Student: What is this nanobody aimed at, and how does it sit there?

The starting design is: QVQLQESGGGSVQAGGSLTLSCAASGYTSGTYLVGWFRQAPGKENEGVAAILTGIAYTTYADSVKGRFTISRDNAKDTVYLRMNSLKPEDTAIYYCASRANLGRGPNEYDYWGQGTQVTVSS

The target is: MTTRNGHTVSKDKLADTVAERLAATTGQAKPDITCPEALEGKADATTRCTLTAADGSTLGVTVTVSAVDGDNVDFDIKADDTPTPAS

The predicted pose of the binder on its target:
Amino acid sequence: MTTRNGHTVSKDKLADTVAERLAATTGQAKPDITCPEALEGKADATTRCTLTAADGSTLGVTVTVSAVDGDNVDFDIKADDTPTPAS
Amino acid sequence: QVQLQESGGGSVQAGGSLTLSCAASGYTSGTYLVGWFRQAPGKENEGVAAILTGIAYTTYADSVKGRFTISRDNAKDTVYLRMNSLKPEDTAIYYCASRANLGRGPNEYDYWGQGTQVTVSS
């Protein structure tokens, strides 16, 4: 993922990048990811995003910057212990 | 330390069914990705199916879609791979693996089972 001016990843760009990464990791189509806040393009910066599954259930994920290589940013993605059922 | 134990392998004729189990011990809290992989003699290890535990998020290789189903027991310690309409080309050692970090590469799993043999004869 590429940062703009090396400061932050916008919330929309972040959501798309997380979705692309999860699709690659799981071999599925891109999941529905929403990130309410931008993420600083700096190692160890962290934010919260939400995955919505096909059945409407949601799962919080924590996204942490694991590496920065110029304009490119890598992430660790950890899911919460407990999903929220579809209402 | 997490340990994974596969079971349920065996021999069947083409068109038959088997269900594999992957029992986890040492770590059962939280959400993690469990994947089934297989390796046939002389071939590369390939991903077959995966499930995020605790949510309806599953994936399958194209070669097994419609024939294999991955699921998880409500007790949360066991993941199943139900294999229907088996073909001789499904013959392989099947491994389960798990990972907690979802942001790394597609084959970076932290824990692996010892494998269980599935043999499908024509």

Tutor: The target is a DUF4333 domain-containing protein from Streptomyces, and the starting design has no reliable placement on it. All structures and binding outcomes here are computed, not measured. Each round is compared with the baseline, the best design so far, and residues are the binder's unless I call them the target's.

Student: What affinity change is expected for L102T, in CDR3?

Tutor: A predicted decrease, so the start remains the baseline. Threonine is shorter and more polar than leucine, which may mean that hydrophobic bulk is useful here. Neither version is placed well enough to assign contacts.

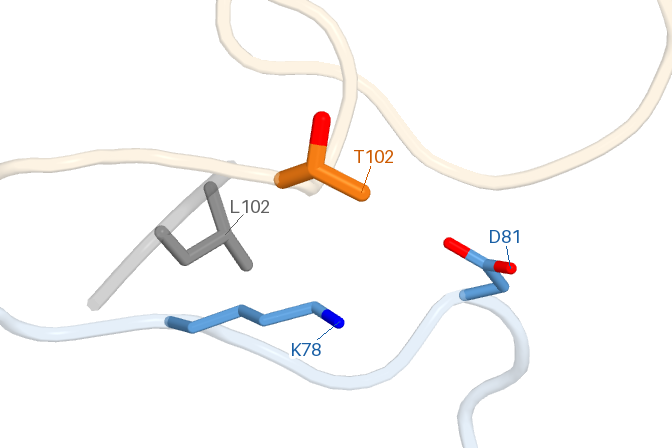
L102T near target K78 and D81, with the old binder laid onto the new pose, the old side chain gray, the new one orange and target residues blue. The close-ups each come from a single predicted structure, whose polar contacts are dashed; the description keeps to bonds found in a majority of the models.

Student: Does A56I, in CDR2, leave affinity intact?

Tutor: Yes, predicted affinity is about the same, and A56 stays. The larger hydrophobic side chain brings no evident benefit, and the placement remains uncertain.

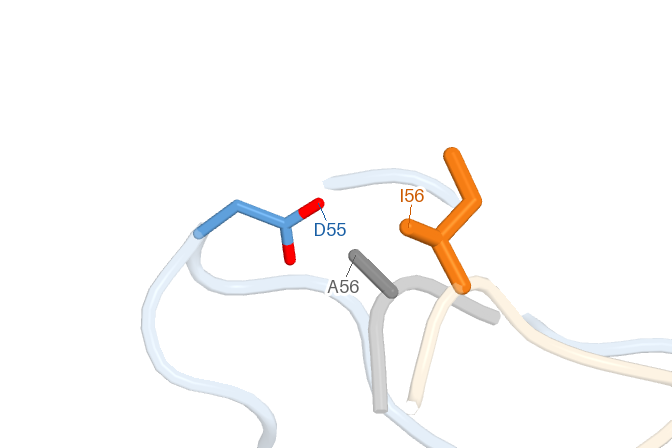
A56I with target D55.

Student: True or false: Y57T/L102D would boost affinity.

Tutor: False; modelled affinity goes down, and the pair is dropped. CDR2 loses an aromatic ring while CDR3 trades a hydrophobic side chain for a negative charge. Either could be costly, but there are no trustworthy contacts to consult.

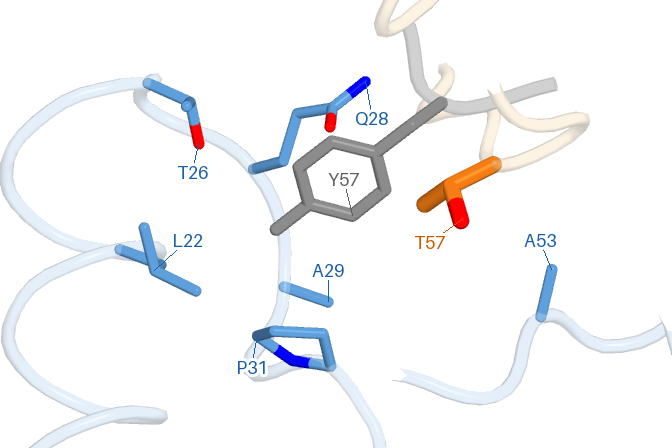
Y57T with target L22, T26, Q28, A29, P31 and A53.

Student: Would ordering Y57H/L102I give me a better binder?

Tutor: No, a worse one is predicted, so the baseline stands. These are gentler changes, since histidine keeps a ring and isoleucine stays hydrophobic. Exact shape may matter at one or both positions, though the binding arrangement is still unresolved.

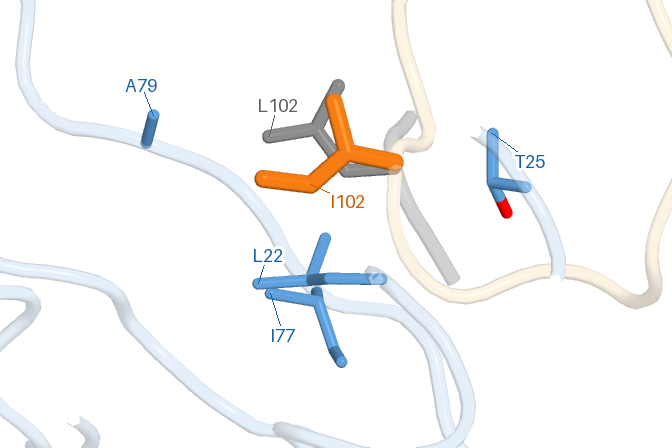
L102I with target L22, T25, I77 and A79.

Student: What does T31L, in CDR1, do to affinity?

Tutor: It lowers predicted affinity, and T31 stays. Leucine adds bulk and removes a hydroxyl that can hydrogen bond. Without a dependable structure, I can only infer that size or polarity matters.

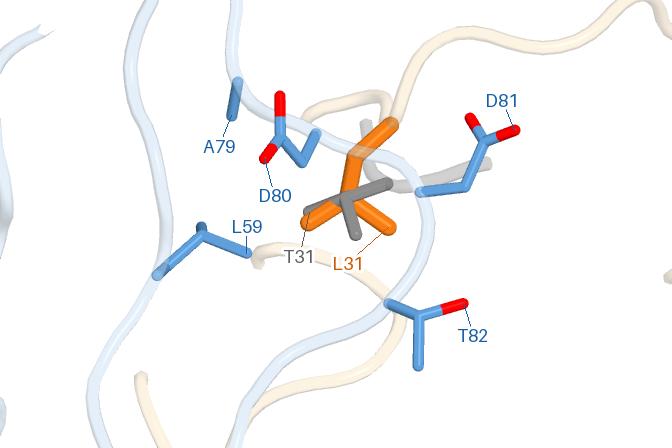
T31L with target L59, A79, D80, D81 and T82.

Student: What change should I expect from I55L/T59P, both in CDR2?

Tutor: None to speak of in the predictions, so neither is kept. One rearranges a hydrophobic side chain, while the other removes a hydroxyl and constrains the backbone. With the binder still unsettled, this says little about either position's role.

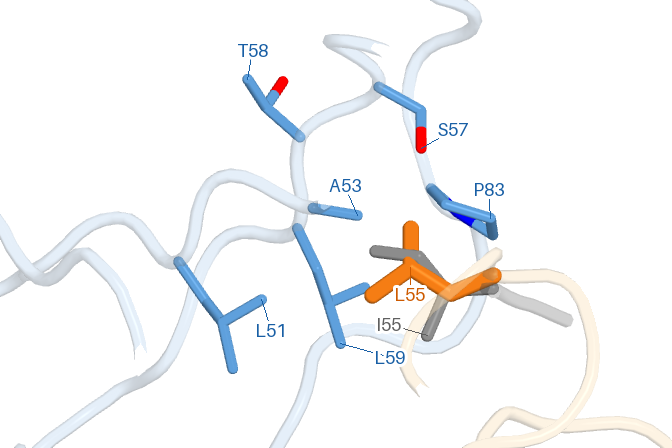
I55L with target L51, A53, S57, T58, L59 and P83.

Student: Does G30I/A56P leave affinity intact?

Tutor: Yes, computed affinity holds roughly level, and the baseline is unchanged. Replacing glycine in CDR1 and adding proline in CDR2 should both limit loop flexibility, but no clear binding position emerges.

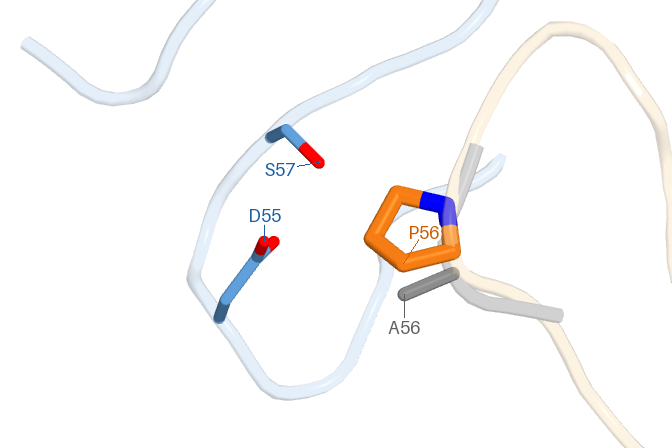
A56P with target D55 and S57.

Student: True or false: L33H, in CDR1, would boost affinity.

Tutor: True, predicted affinity goes up, and this becomes the baseline. The binder now has a credible placement, with H33 just grazing target T25 and T26. A polar ring may suit those loop threonines better than leucine does, although such light contact doesn't fully explain the gain.

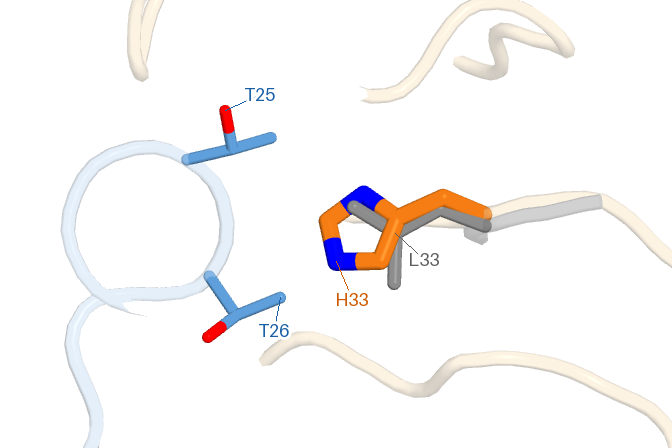
L33H with target T25 and T26.

Student: Would adding G30R/G54T give me a better binder than I have now?

Tutor: Yes, a far better one is predicted, and both are carried forward. In CDR1, G30 only brushes target D81, whereas R30 rests against it and hydrogen bonds to it through its own backbone. In CDR2, G54 skims target P83, and T54 extends that light contact to target L59, D80 and D81.

The binder also shifts. Framework F37 now meets target T25, and I55 settles against target L51 and S57. In exchange, Y57 leaves target Q28, and T31 and R99 lose hydrogen bonds to the target backbone at D81 and T25, respectively. Replacing the glycines may steady the loops in a better-fitting arrangement, but neither mutation can take sole credit.

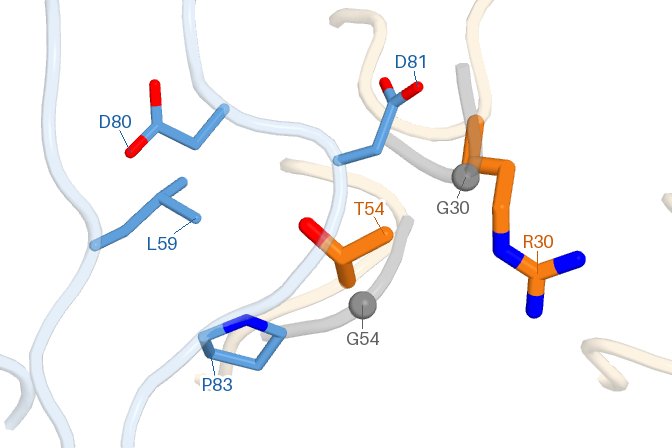
G54T and G30R with target L59, D80, D81 and P83.

Student: What does T54G/R99A do to affinity?

Tutor: It lowers predicted affinity sharply, so the baseline stays. Glycine removes the side chain lying near target L59, D80, D81 and P83. In CDR3, alanine cannot make R99's hydrogen bond to the backbone of target R21. The variant has no reliable placement, and either loss could contribute.

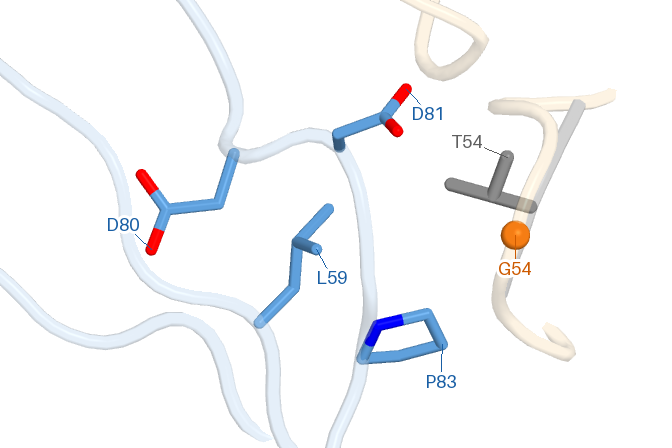
T54G with target L59, D80, D81 and P83.

Student: What is the expected change for T31K/L102V?

Tutor: A large predicted decrease, and both are discarded. In the baseline, T31 lies against target A79 and hydrogen bonds to the backbone of target D80, while its own backbone bonds to target D81. L102 nestles against target L22 and I77, with a backbone-to-backbone hydrogen bond to the latter. The variant cannot be placed with confidence. Lysine may be too long for its site, and valine too short to span those hydrophobic residues.

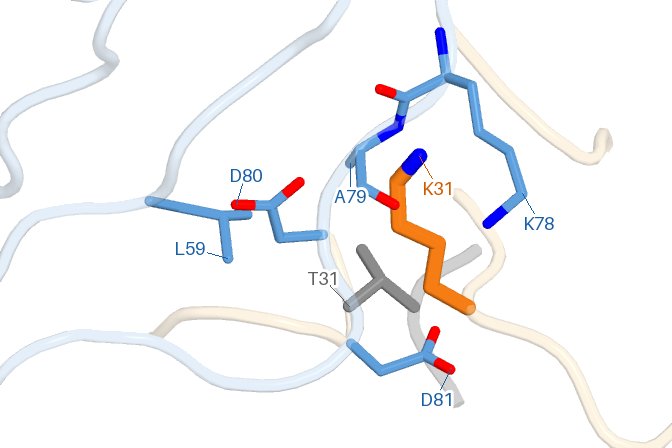
T31K, with the variant laid onto the earlier design's pose, beside target L59, K78, A79, D80 and D81.

Student: Does T31S/T54I leave affinity intact?

Tutor: No, modelled affinity drops steeply, so both threonines stay. S31 retains the contact with target A79 and the bond to target D80, but its backbone bond to target D81 disappears. I54 presses against target L59, D81 and P83, which T54 only grazes.

Elsewhere, H33 gains contact with target T26, Y57 with target Q28, and R99 bonds to the backbone of target T25. Meanwhile R30, F37 and I55 lose their packing against target D81, T25 and S57, respectively. This partly reverses the changes seen with G30R/G54T, so closer contact at one spot may come at the expense of the overall fit.

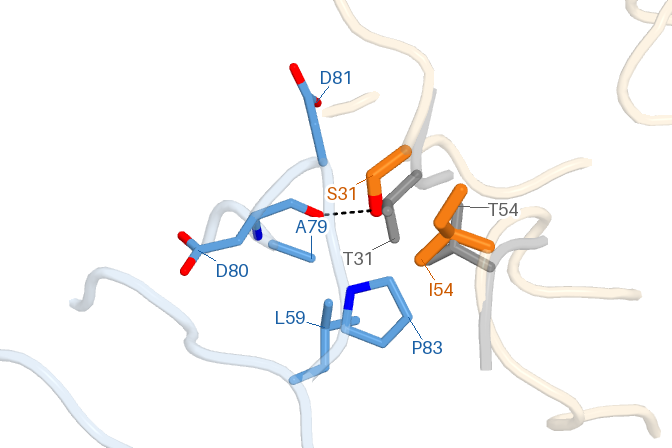
T31S and T54I with target L59, A79, D80, D81 and P83.

Student: True or false: A100Y/N107D, both in CDR3, would boost affinity.

Tutor: True, computed affinity goes up, and the pair joins the baseline. Y100, like the alanine, only skims target I77 and K78, and position 107 has no lasting target contact either way. R104 even loses its salt bridge with target D76. The contacts don't explain this gain.

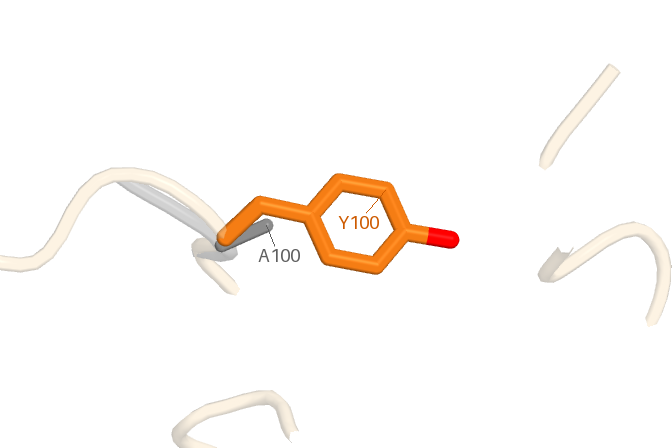
A100Y, with no target residue close enough to be drawn.

Student: Would ordering R30S/T54G give me a better binder?

Tutor: No, a far worse one is predicted, and the baseline holds. R30's packing and backbone bond with target D81 give way to a bond from S30 to that residue's backbone. T54, which in this baseline sits against target P83, becomes a glycine that hardly reaches it.

S29 gains a hydrogen bond to target D81, but T31 loses its backbone bond there, I55 loses its packing with target S57, and framework D62 its bond to target Q28. The smaller residues may loosen both loops, though their effects can't be separated.

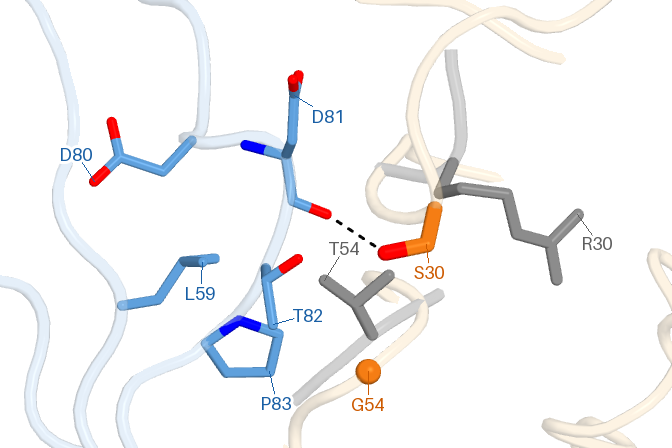
R30S and T54G with target L59, D80, D81, T82 and P83.

Student: What does S29N/A56D do to affinity?

Tutor: It raises predicted affinity, making a new baseline. In CDR1, S29 lightly touches target K78 and D81, and N29 brushes only the latter. In CDR2, A56 grazes target A53, A54 and D55, while D56 puts a negative charge near target D55, which is normally unfavorable.

N101 gains packing against target K78, yet R30 and T31 lose their backbone bonds to target D81, and R30 loses its packing there too. These contacts offer no convincing reason for the improvement.

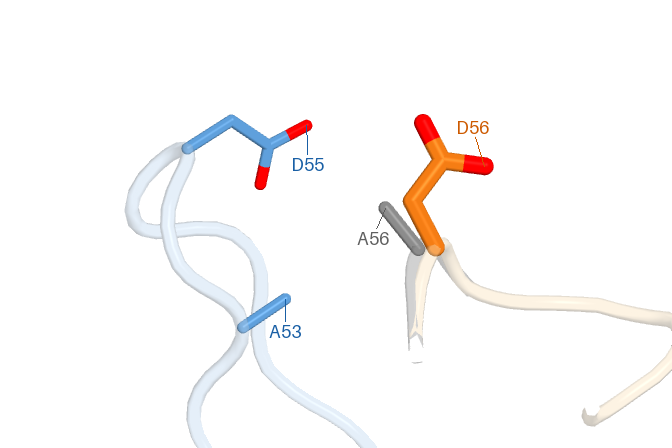
A56D with target A53 and D55.

Student: What change is expected for T31N?

Tutor: A large predicted decrease, so T31 stays. Threonine fits against target A79 and bonds to the backbone of target D80, whereas with asparagine the whole placement becomes uncertain. This single mutation suggests that polarity alone is insufficient. Threonine's compact pairing of methyl and hydroxyl probably matters, which also fits the losses in variants carrying leucine, lysine or serine.

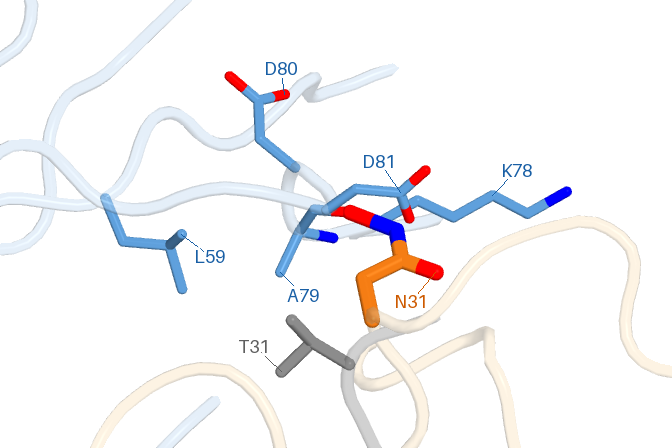
T31N with target L59, K78, A79, D80 and D81.

Student: Does T54G/P106R leave affinity intact?

Tutor: No, predicted affinity falls a long way, and neither is kept. In the baseline, T54 lightly touches target L59, D80, D81 and P83, and P106 in CDR3 rests on target A24, in a helix. The variant has no dependable placement. Arginine replaces a rigid ring with a long, positive side chain that may fit poorly, but T54G could also account for the loss.

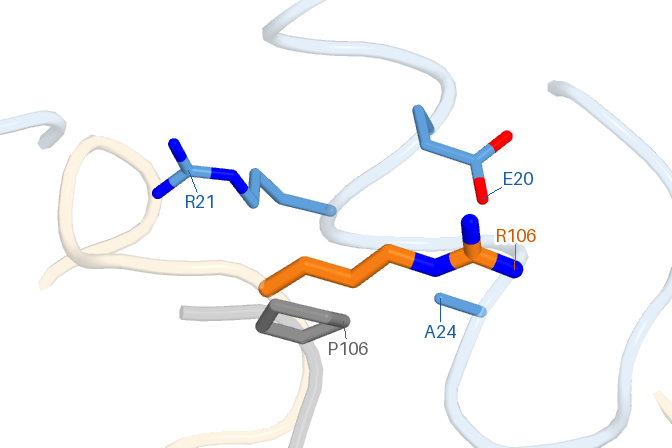
P106R, with the variant laid onto the earlier design's pose, beside target E20, R21 and A24.

Student: Which design comes out best overall?

Tutor: The one carrying S29N/G30R/L33H/G54T/A56D/A100Y/N107D. It is predicted to bind far better than the start, with a confidently modelled interface.

Its sequence is: QVQLQESGGGSVQAGGSLTLSCAASGYTNRTYHVGWFRQAPGKENEGVAAILTTIDYTTYADSVKGRFTISRDNAKDTVYLRMNSLKPEDTAIYYCASRYNLGRGPDEYDYWGQGTQVTVSS

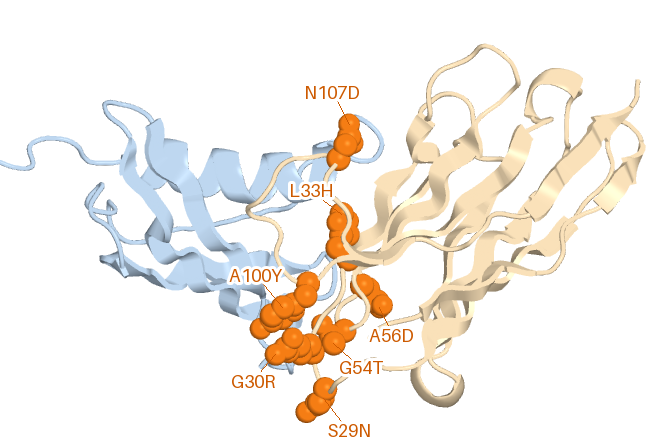
The whole final complex, with the target pale blue, the binder pale orange and side chains that differ from the start as orange spheres.

Student: So what does this target want from a binder?

Tutor: The predictions favor hydrophobic contacts bordered by hydrogen bonds. H33, L52, Y57 and L102 gather around target L22, with L102 also pairing with the target strand at I77. I55 covers a second patch that includes target L51, A53, L59 and P83. F37, A50 and Y109 surround target T25, P106 meets target A24, and Y100 now lies against target K78.

Among the polar contacts, R99 bonds to the backbone of target R21, N101 to target D76, T59 to target T26, and D62 and the backbone of Y60 to target Q28. Many of these positions are never mutated alone, so their importance is inferred from the structure.

The clearest predicted preferences are for compact threonine at 31, histidine over leucine at 33, and hydrophobic leucine at 102. Arginine at 30 with threonine at 54 is favored as a pair, as are Y100 with D107 and N29 with D56. The predictions argue against replacing T31 or making L102 shorter or polar. They also disfavor the combinations that return 54 to glycine, enlarge it to isoleucine, or give up Y57, R99 or P106.